The target is a core-binding (CB) domain-containing protein from Gammaproteobacteria, and the sequence here may be just one domain of it. The site is mostly helical, with loop residues at its edges.

Target sequence: MIQHEKQYLEFIQKRGVGANDHVASSPDSYISYLRSVATLIGQEITPSLLKSEEDINNIVQKFTSQREPKTIRNYCSAMRRYVEFVLELKL

The starting binder, an antibody Fv: VH: EVQLVQSGAEVKKPGSSVKVSCKASGYSLAEHGMHWVRQAPGQSLEWIGYIDTLHNELDYNQKFKNRATLTVDNPTNTAYMELSSLRSEDTAFYYCVNFRISNSYWGQGTLVTVSS VL: DIQLTQSPSTLSASVGDRVTITCRASESLKLLFLNFLTWFQQKPGKAPKLLMYAGSNLKSGVPSRFSGSGSGTEFTLTISSLQPDDFATYYCQQGFDDPDSFGQGTKVEVK

The predicted pose of the binder on its target:
Amino acid sequence: MIQHEKQYLEFIQKRGVGANDHVASSPDSYISYLRSVATLIGQEITPSLLKSEEDINNIVQKFTSQREPKTIRNYCSAMRRYVEFVLELKL
Amino acid sequence: EVQLVQSGAEVKKPGSSVKVSCKASGYSLAEHGMHWVRQAPGQSLEWIGYIDTLHNELDYNQKFKNRATLTVDNPTNTAYMELSSLRSEDTAFYYCVNFRISNSYWGQGTLVTVSS
Amino acid sequence: DIQLTQSPSTLSASVGDRVTITCRASESLKLLFLNFLTWFQQKPGKAPKLLMYAGSNLKSGVPSRFSGSGSGTEFTLTISSLQPDDFATYYCQQGFDDPDSFGQGTKVEVK
């Protein structure tokens, strides 16, 4: 479901998650969000799929009508961290 | 078709608690969260909180965090909002709501009246 | 917390009038291409009904006389030619940040 899942989890454990979520957002929550995205789009989360903000935009457009605003915000946060992870590790 | 059906009106004394139910049909609470919103007569809408069992999320408006409890019973596809230590100011219509980006589904509302 | 301020609070209008309601957010509601600002219509004794989503998108089945504009912190709901069915209270709502919030409402009433 998520390529480099363990490395991604370690990346966000070290860097933290978004500050705007009033529920305790954990690194495990971000894994859950990306798994849900993968299911919704029918594709594995890979560095080639998620390497830029443009990729996030394209993916979000595929499920916008199927999810709640709060959920979309949370999914976007996890995807942005994955893009940062991909860029930092030059994957 | 999505429907949210709430429990009936309640009359409560100050200091007691109320628990409002919201049975969902047409979608699964295991896959989508539930918001709770209230509206005192003649007043604006006020968000109480949100529960999502898919991602283990539970958010409360700070105003209610010590008095409100949100739960979901996935087998019965029913959400619950409990508000304790009731005051006259808690007299309101209470709604369960599923917010989608392009749509919203509202329960019919539950009038909770708190009077001494 | 993100505050939503609507103006005006009350608006007296006649059938056929152009009606404009504004909603200002204390912080930007934009994420990517989405503005997390929703418009609701509420009539007495009824639950609110969604009119516009993501700032400017009209919900299916809502008459085309309703339109929305704006981005970031400033949003406008316009009714191009008010009809008898449009006398109601209108709310903006954000789900971008906790707590979710609503504007104080704009009551559109018969002049």
């Amino acid at each position: 479901m998520i390529q480099h899942e363990k490395q991604y989890l370690e990346f966000i454990q070290k860097r933290g998650v978004g500050a705007n979520d009033h529920v305790a957002s954990s690194p495990d929550s971000y894994i859950s969000y990306l798994r849900s995205v993968a299911t919704l789009i029918g594709q594995e989360i890979t560095p080639s799929l998620l390497k830029s903000e443009e990729d996030i935009n394209n993916i979000v457009q595929k499920f916008t009508s199927q999810r709640e605003p709060k959920t979309i915000r949370n999914y976007c946060s996890a995807m942005r961290r994955y893009v940062e992870f991909v860029l930092e590790l030059k994957l | 078709e999505v429907q949210l059906v709430q429990s009936g009106a309640e009359v409560k004394k100050p200091g007691s608690s109320v628990k409002v139910s919201c049975k969902a049909s047409g979608y699964s609470l295991a896959e989508h969260g539930m918001h709770w919103v209230r509206q005192a007569p003649g007043q604006s809408l006020e968000w109480i909180g949100y529960i999502d069992t898919l991602h283990n999320e539970l958010d409360y408006n700070q105003k209610f965090k010590n008095r409100a409890t949100l739960t979901v019973d996935n087998p019965t596809n029913t959400a619950y909002m409990e508000l304790s230590s009731l005051r006259s100011e808690d007299t309101a219509f209470y709604y369960c709501v599923n917010f989608r980006i392009s749509n919203s589904y509202w329960g019919q509302g539950t009038l909770v009246t708190v009077s001494s | 917390d993100i505050q939503l301020t609507q103006s005006p609070s009350t608006l007296s209008a006649s059938v056929g009038d152009r009606v404009t309601i504004t909603c200002r957010a204390s912080e930007s509601l934009k994420l990517l291409f989405l503005n997390f600002l929703t418009w609701f219509q509420q009539k007495p004794g009824k639950a609110p009904k969604l009119l516009m989503y993501a700032g400017s998108n009209l919900k299916s089945g809502v008459p085309s006389r309703f339109s929305g504009s704006g981005s970031g912190t400033e949003f406008t709901l316009t009714i191009s030619s008010l009809q008898p069915d449009d006398f109601a209270t209108y709310y903006c709502q954000q789900g971008f940040d906790d707590p979710d919030s609503f504007g104080q409402g704009t009551k559109v009433e018969v002049k």

Every effect on binding described here comes from a calculation on a computed structure, and nothing has been measured. Binder residues carry HC or LC for heavy or light chain, numbered sequentially along each; residues without a chain label are the target's.

At the start, HC His35 and HC Tyr50 hydrogen-bond to Glu68, while HC Asp59, LC Asp98 and LC Asp100 form salt bridges with Lys70. HC His55 and HC Glu57 sit against Tyr33, and hydrophobic side chains of LC CDR1 cover the helical surface around Val60, Ile72 and Cys76.

The first candidate puts methionine in place of HC Ile101, in CDR3, and ranks better. Methionine keeps the contacts with Thr64, Pro69 and Ile72, gives up Ser65 and gains a backbone-to-backbone hydrogen bond with Arg67. Its flexible, unbranched side chain may let the loop settle more comfortably. This becomes the running best.

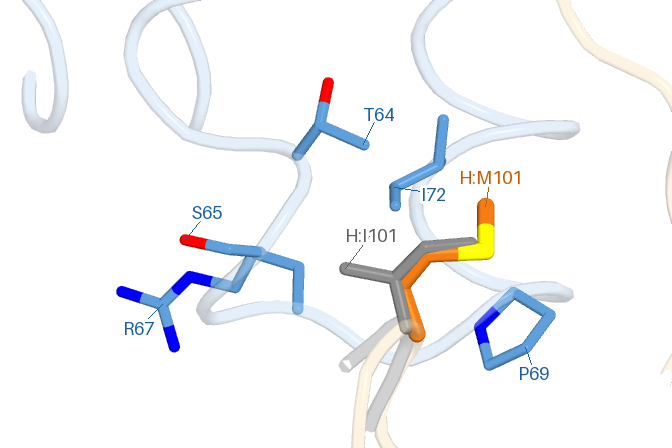
Methionine (orange) in place of HC Ile101 (gray), with target residues Thr64, Ser65, Arg67, Pro69 and Ile72 in blue. In every panel, a dashed line is a polar contact in that particular model; only those that persist from model to model count as bonds in the text.

Serine in place of LC Gly95, in CDR3, is predicted to be tolerated, with no real gain. Like glycine, serine only grazes Pro69 and Arg73, and neighbouring LC Phe96 stops packing against Arg73. The running best is unchanged.

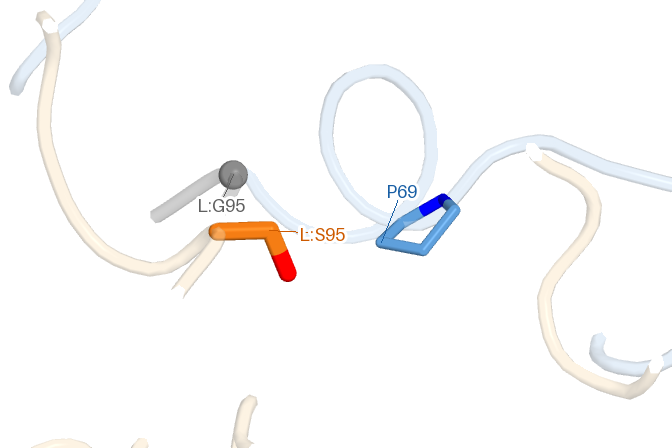
Serine in place of LC Gly95, beside Pro69.

With tyrosine in place of LC Asp97, the ranking stays about level. The aspartate brushes His22 and Arg73, whereas the ring rests against His22. That added contact at the rim apparently counts for little, and it is not kept.

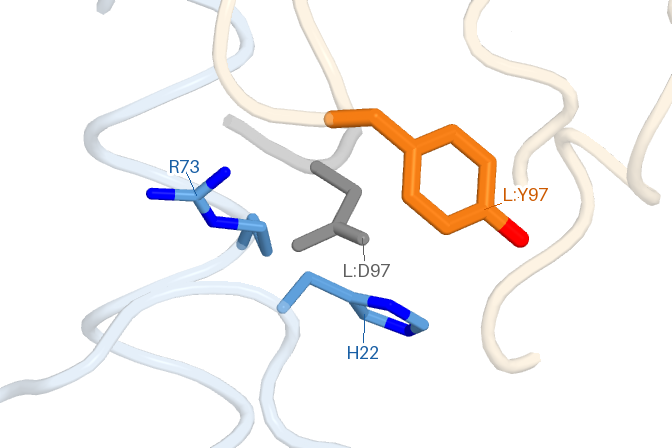
Tyrosine in place of LC Asp97, with His22 and Arg73.

The next candidate combines tyrosine in place of each of HC Met101, LC Phe33 and LC Asp100 with glycine in place of HC Ser102. The modelled interaction gets weaker. HC Tyr101 loses methionine's Pro69 contact and backbone bond to Arg67, and HC Gly102 loses a faint contact with Ser65. LC Tyr33 shifts from Asn57 to Gln61, while LC Tyr100 merely leans on Lys70 where there was a salt bridge. Any of these could contribute, and none is carried forward.

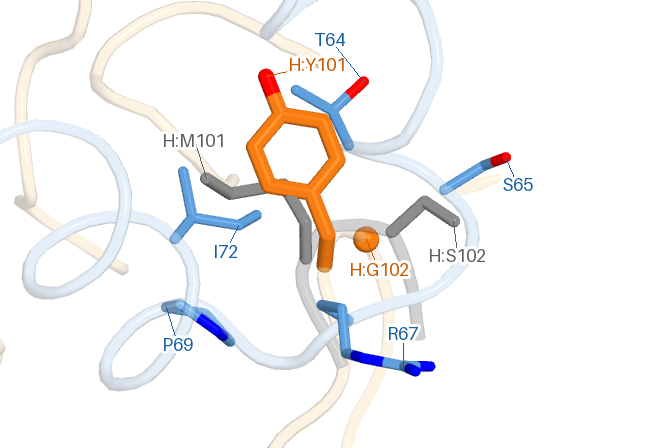
Tyrosine in place of HC Met101 and glycine in place of HC Ser102, with Thr64, Ser65, Arg67, Pro69 and Ile72.

Tryptophan in place of LC Leu31, asparagine in place of LC Phe33, isoleucine in place of LC Leu34 and tyrosine in place of LC Asp100 together rank far worse. Tryptophan extends to Ser77 and Arg80, and isoleucine stays marginal. However, asparagine lets go of Asn57, LC Leu32 leaves Glu53 and Ile56, and tyrosine trades the Lys70 salt bridge for packing and a bond to its backbone. The lost hydrophobic cover and charge pairing plausibly outweigh the gains.

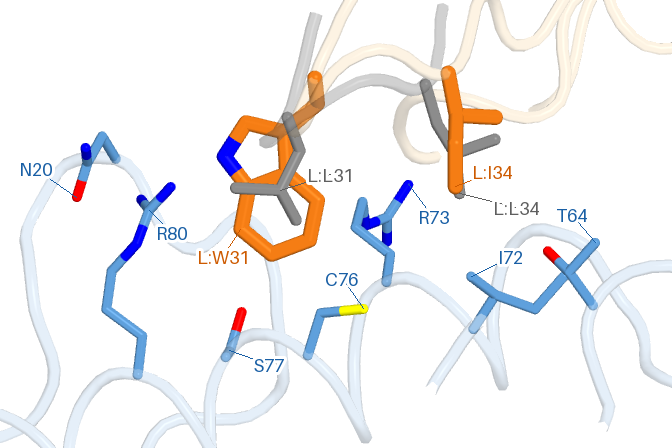
Tryptophan in place of LC Leu31 and isoleucine in place of LC Leu34, near Thr64, Ile72, Arg73, Cys76, Ser77 and Arg80.

Alanine in place of LC Gly95 leaves predicted binding essentially unchanged. Its methyl group only skims Pro69, Lys70 and Arg73, and LC Phe96 again loses its packing against Arg73. There seems to be room for a small side chain but little reward, so glycine stays.

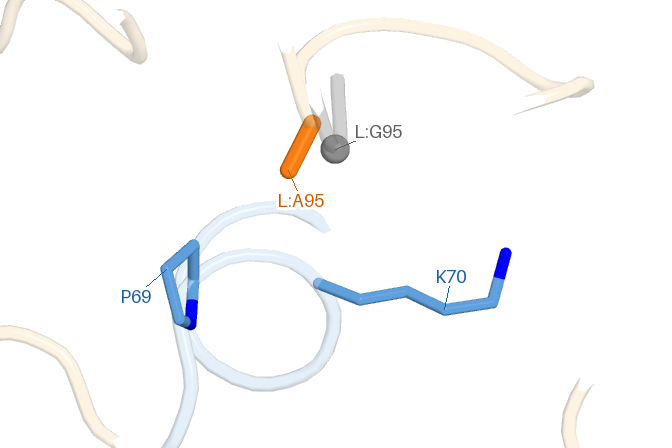
Alanine in place of LC Gly95, with Pro69 and Lys70.

Another candidate has tyrosine in place of HC Asn98, LC Phe33 and LC Phe96, plus proline in place of HC Arg100. It ranks about the same as the running best. LC Tyr33 adds contact with Gln61 and a hydrogen bond to Thr64, but Glu68 loses its hydrogen bonds from HC Asn98 and the HC Gly33 backbone. LC Tyr96 holds Arg73 while releasing His22, and the proline remains peripheral. Gains and losses may cancel, and the set is dropped.

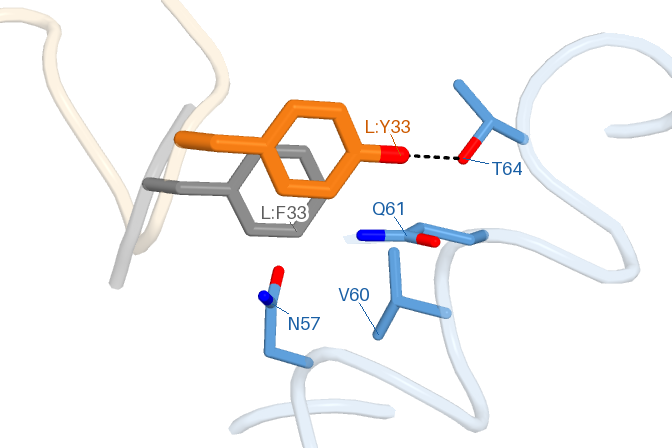
Tyrosine in place of LC Phe33, with Asn57, Val60, Gln61 and Thr64.

Leucine in place of LC Phe36, in CDR1, is predicted to strengthen binding. The ring lay against Pro69, Ile72 and Arg73, while leucine keeps only Pro69. Elsewhere, LC Leu31 picks up Ile72, HC Phe99 meets Glu68 and the HC Leu54 backbone bonds to Ser32, although HC CDR1 loses contacts with Arg67 and Glu68. The smaller side chain probably lets the whole Fv reseat. It joins HC Met101 in the running best.

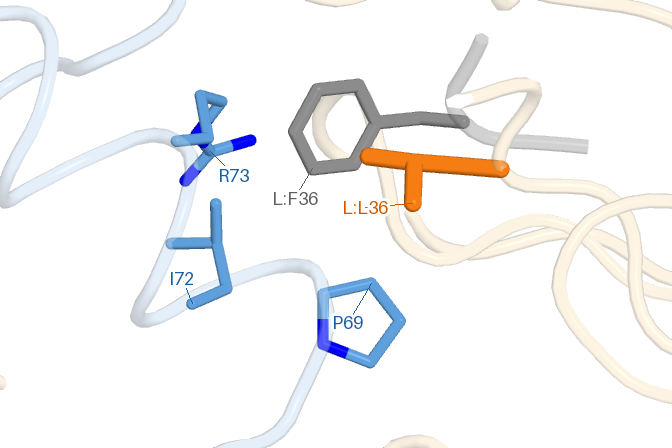
Leucine in place of LC Phe36, with Pro69, Ile72 and Arg73.

Arginine in place of both HC His32 and LC Leu31, glycine in place of HC Ser102 and valine in place of LC Leu34 are predicted to be severely damaging. The complex cannot be placed reliably, so there are no new contacts to interpret. One possibility is that arginine suits the position of LC Leu31 poorly, bringing positive charge against Ile72, Cys76 and the already positive Arg73.

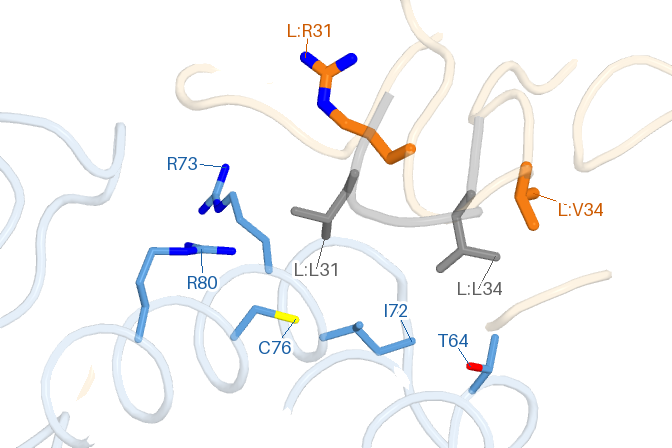
Arginine in place of LC Leu31 and valine in place of LC Leu34, with Thr64, Ile72, Arg73, Cys76 and Arg80.

Valine in place of LC Leu31, on its own, ranks worse. It still meets Arg73 and Cys76 but loses Ile72, and the HC Leu54 bond to Ser32 disappears too. Hydrophobicity alone seems insufficient without leucine's reach, and leucine stays.

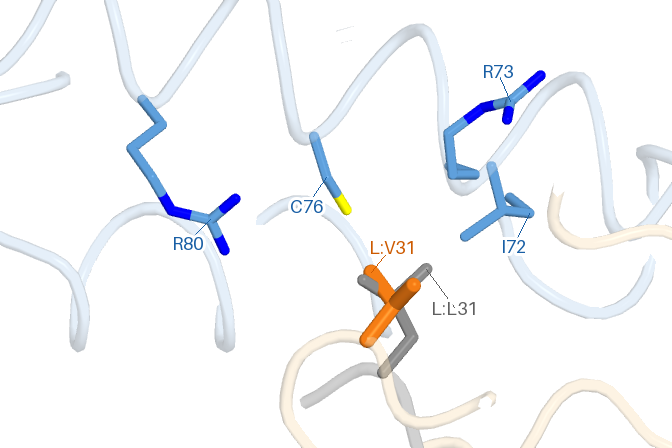
Valine in place of LC Leu31, with Ile72, Arg73, Cys76 and Arg80.

Phenylalanine in place of HC His55, in CDR2, makes little difference to the modelled interaction. Both rings lie against Ser32, Tyr33 and Tyr75. Phenylalanine adds Ser36 but cannot make histidine's hydrogen bonds to Ser32 and Tyr75, which looks like an even trade. Histidine is retained.

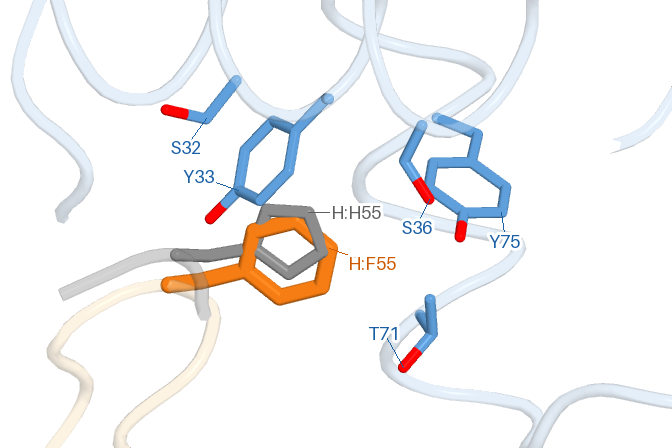
Phenylalanine in place of HC His55, among Ser32, Tyr33, Ser36, Thr71 and Tyr75.

Tyrosine in place of LC Phe96 is predicted to be neutral and is not adopted. The position exchanges a backbone hydrogen bond to Arg73 for packing against the same residue, and the new hydroxyl finds no evident partner.

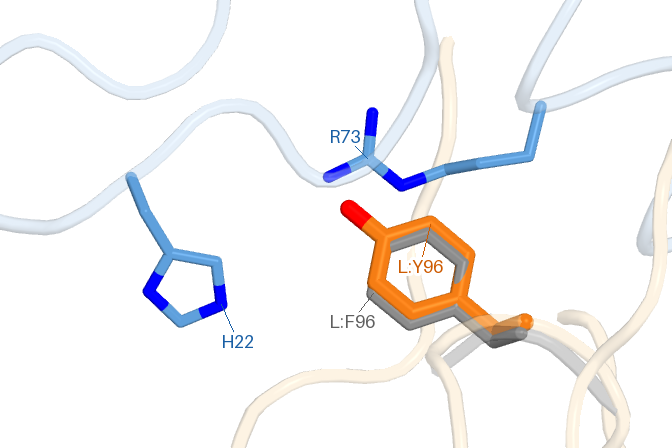
Tyrosine in place of LC Phe96, with His22 and Arg73.

Next come tyrosine in place of both HC His32 and LC Phe96, glutamine in place of HC Arg100 and serine in place of LC Gly95. The modelled interaction gets stronger. LC Tyr96 keeps the backbone bond to Arg73 and adds His22, while the other new side chains make only glancing contact. Further off, HC Glu57 gains a salt bridge to Lys70 and HC His55 a backbone bond to Ser29. Each LC replacement was neutral alone, so the benefit may come from the HC pair or from the combination. All four enter the running best.

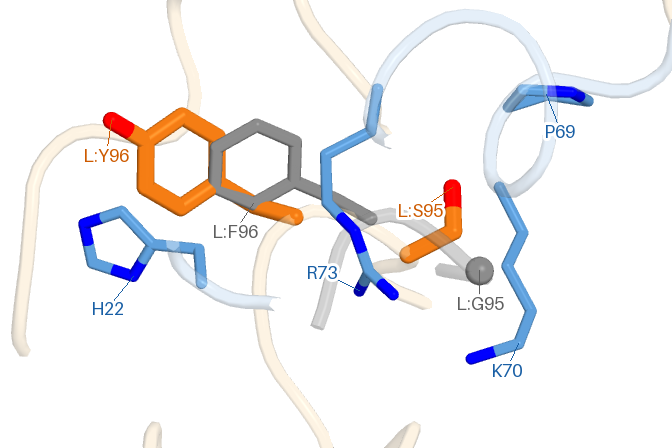
Tyrosine in place of LC Phe96 and serine in place of LC Gly95, with His22, Pro69, Lys70 and Arg73.

A candidate with tyrosine in place of both HC His55 and LC Leu32, valine in place of LC Leu34 and tryptophan in place of LC Ser95 ranks far worse. Local contacts hardly explain it: HC Tyr55 matches histidine's, LC Tyr32 hydrogen-bonds to Glu53 and Arg80, and tryptophan engages Pro69 and Arg73. Still, LC Tyr32 leaves Val60, valine leaves Ile72, and the HC Glu57 salt bridge is lost, so the added bulk may disturb the overall fit.

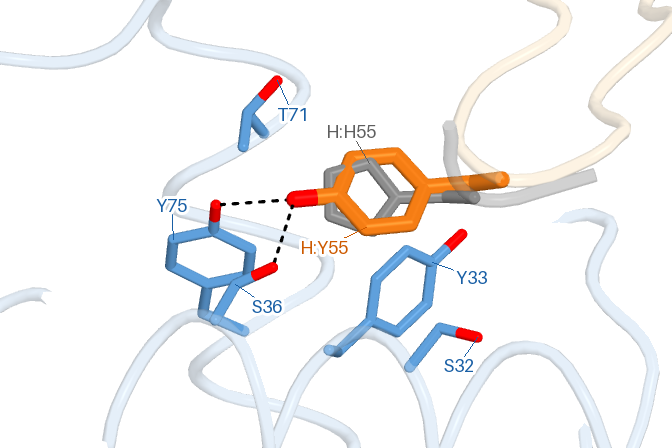
Tyrosine in place of HC His55, among Ser32, Tyr33, Ser36, Thr71 and Tyr75.

Proline in place of HC Tyr50, leucine in place of HC Phe99, valine in place of LC Leu32 and isoleucine in place of LC Phe33 are predicted to weaken binding greatly. The shortened LC side chains keep only Asn57, giving up their contacts with Val60, Gln61 and Cys76. Proline scarcely reaches Lys70 and may distort its strand, while HC Leu99 stays marginal. Lost packing is a likely cause, though no single replacement can be blamed.

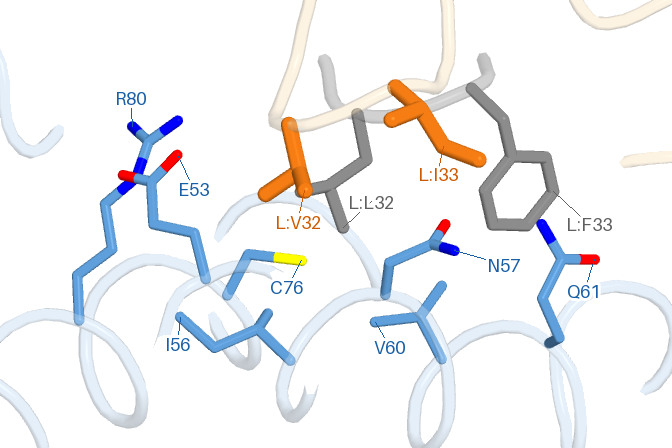
Valine in place of LC Leu32 and isoleucine in place of LC Phe33, near Ile56, Asn57, Val60, Gln61 and Cys76.

With threonine in place of HC Ser28, lysine in place of HC Leu54, phenylalanine in place of HC His55 and tyrosine in place of LC Phe33, the modelled interaction gets weaker. HC position 28 has no lasting contact either way, and LC Tyr33 trades Val60 for a bond to Thr64. HC CDR2 loses its hydrogen bonds to Ser29, Ser32, Ser36 and Tyr75, plus the HC Glu57 salt bridge. Since phenylalanine alone was tolerated earlier, the cost may lie in the other replacements or the changed background.

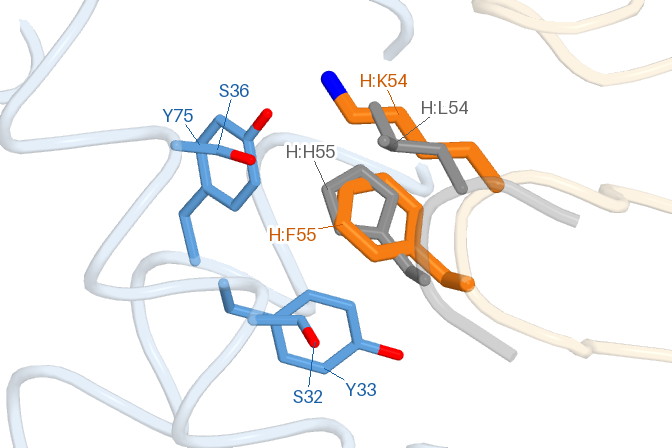
Phenylalanine in place of HC His55 and lysine in place of HC Leu54, with Ser32, Tyr33, Ser36 and Tyr75.

Phenylalanine in place of HC Tyr50, proline in place of HC Leu54, glycine in place of HC Phe99 and histidine in place of LC Asp98 rank far worse as a set. Phenylalanine preserves the Lys70 contact, and glycine stays near Glu68. Histidine, however, exchanges salt bridges to Lys70 and Arg73 for contact with Ala24, proline loses the Ser32 bond, and HC Glu57 loses its bonds to Tyr33, Lys70 and Asn74. Disruption of this polar network probably matters, as may altered loop shapes.

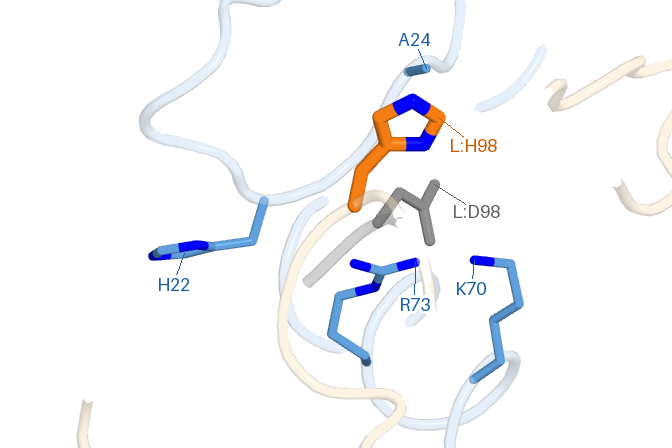
Histidine in place of LC Asp98, with His22, Ala24, Lys70 and Arg73.

Isoleucine in place of HC Met101 restores the starting residue and is predicted to weaken binding. Methionine rests on Thr64 and Pro69, whereas isoleucine now holds no consistent contact. The preference for methionine thus appears in both backgrounds, plausibly because of its reach and flexibility.

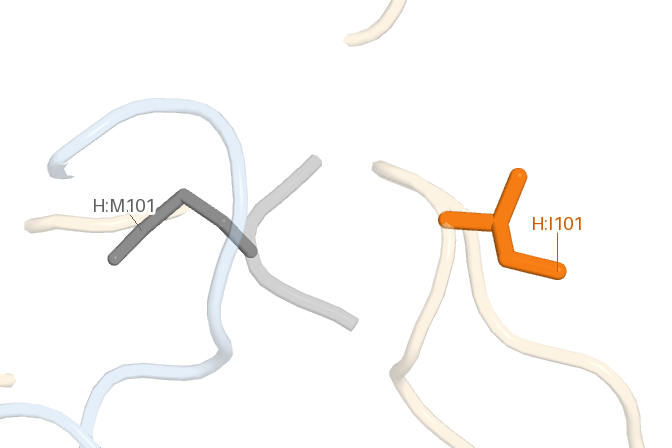
Isoleucine in place of HC Met101, with the previous binder overlaid on the new pose and no target residue close enough to draw.

The overall best is the thirteenth candidate, carrying HC Tyr32, HC Gln100, HC Met101, LC Leu36, LC Ser95 and LC Tyr96. It ranks far better than the start, with moderate confidence in its predicted interface.

Its sequence: VH: EVQLVQSGAEVKKPGSSVKVSCKASGYSLAEYGMHWVRQAPGQSLEWIGYIDTLHNELDYNQKFKNRATLTVDNPTNTAYMELSSLRSEDTAFYYCVNFQMSNSYWGQGTLVTVSS VL: DIQLTQSPSTLSASVGDRVTITCRASESLKLLFLNLLTWFQQKPGKAPKLLMYAGSNLKSGVPSRFSGSGSGTEFTLTISSLQPDDFATYYCQQSYDDPDSFGQGTKVEVK

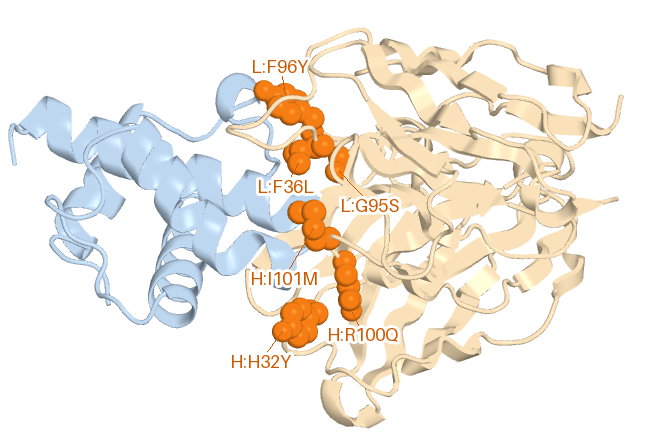
The whole final complex, with the target pale blue, the binder pale orange and side chains that differ from the start as orange spheres.

For this target, the predictions favor hydrophobic side chains of well-matched size. The clearest evidence, from single replacements, supports methionine at HC 101 against Thr64 and Pro69, leucine over phenylalanine at LC 36, and leucine over valine at LC 31. LC Leu32, LC Phe33 and LC Leu34 complete the cover over Val60, Ile72 and Cys76.

The favored polar arrangement has acids, HC Glu57, HC Asp59 and LC Asp98, around Lys70, with LC Asp98 also pairing with Arg73 and HC His35 bonding to Glu68. A ring at HC 55 fits against Tyr33 and Tyr75, and either histidine or phenylalanine serves. Small residues at LC 95 and phenylalanine or tyrosine at LC 96 are tolerated.

With less certainty, since these changes came in groups, the predictions disfavor removing the acids facing Lys70, shrinking LC 32 and LC 33, placing arginine at LC 31 and introducing proline into HC CDR2. Larger aromatics often add contacts without improving the ranking, so the fit of the whole interface appears to matter more than any one extra contact.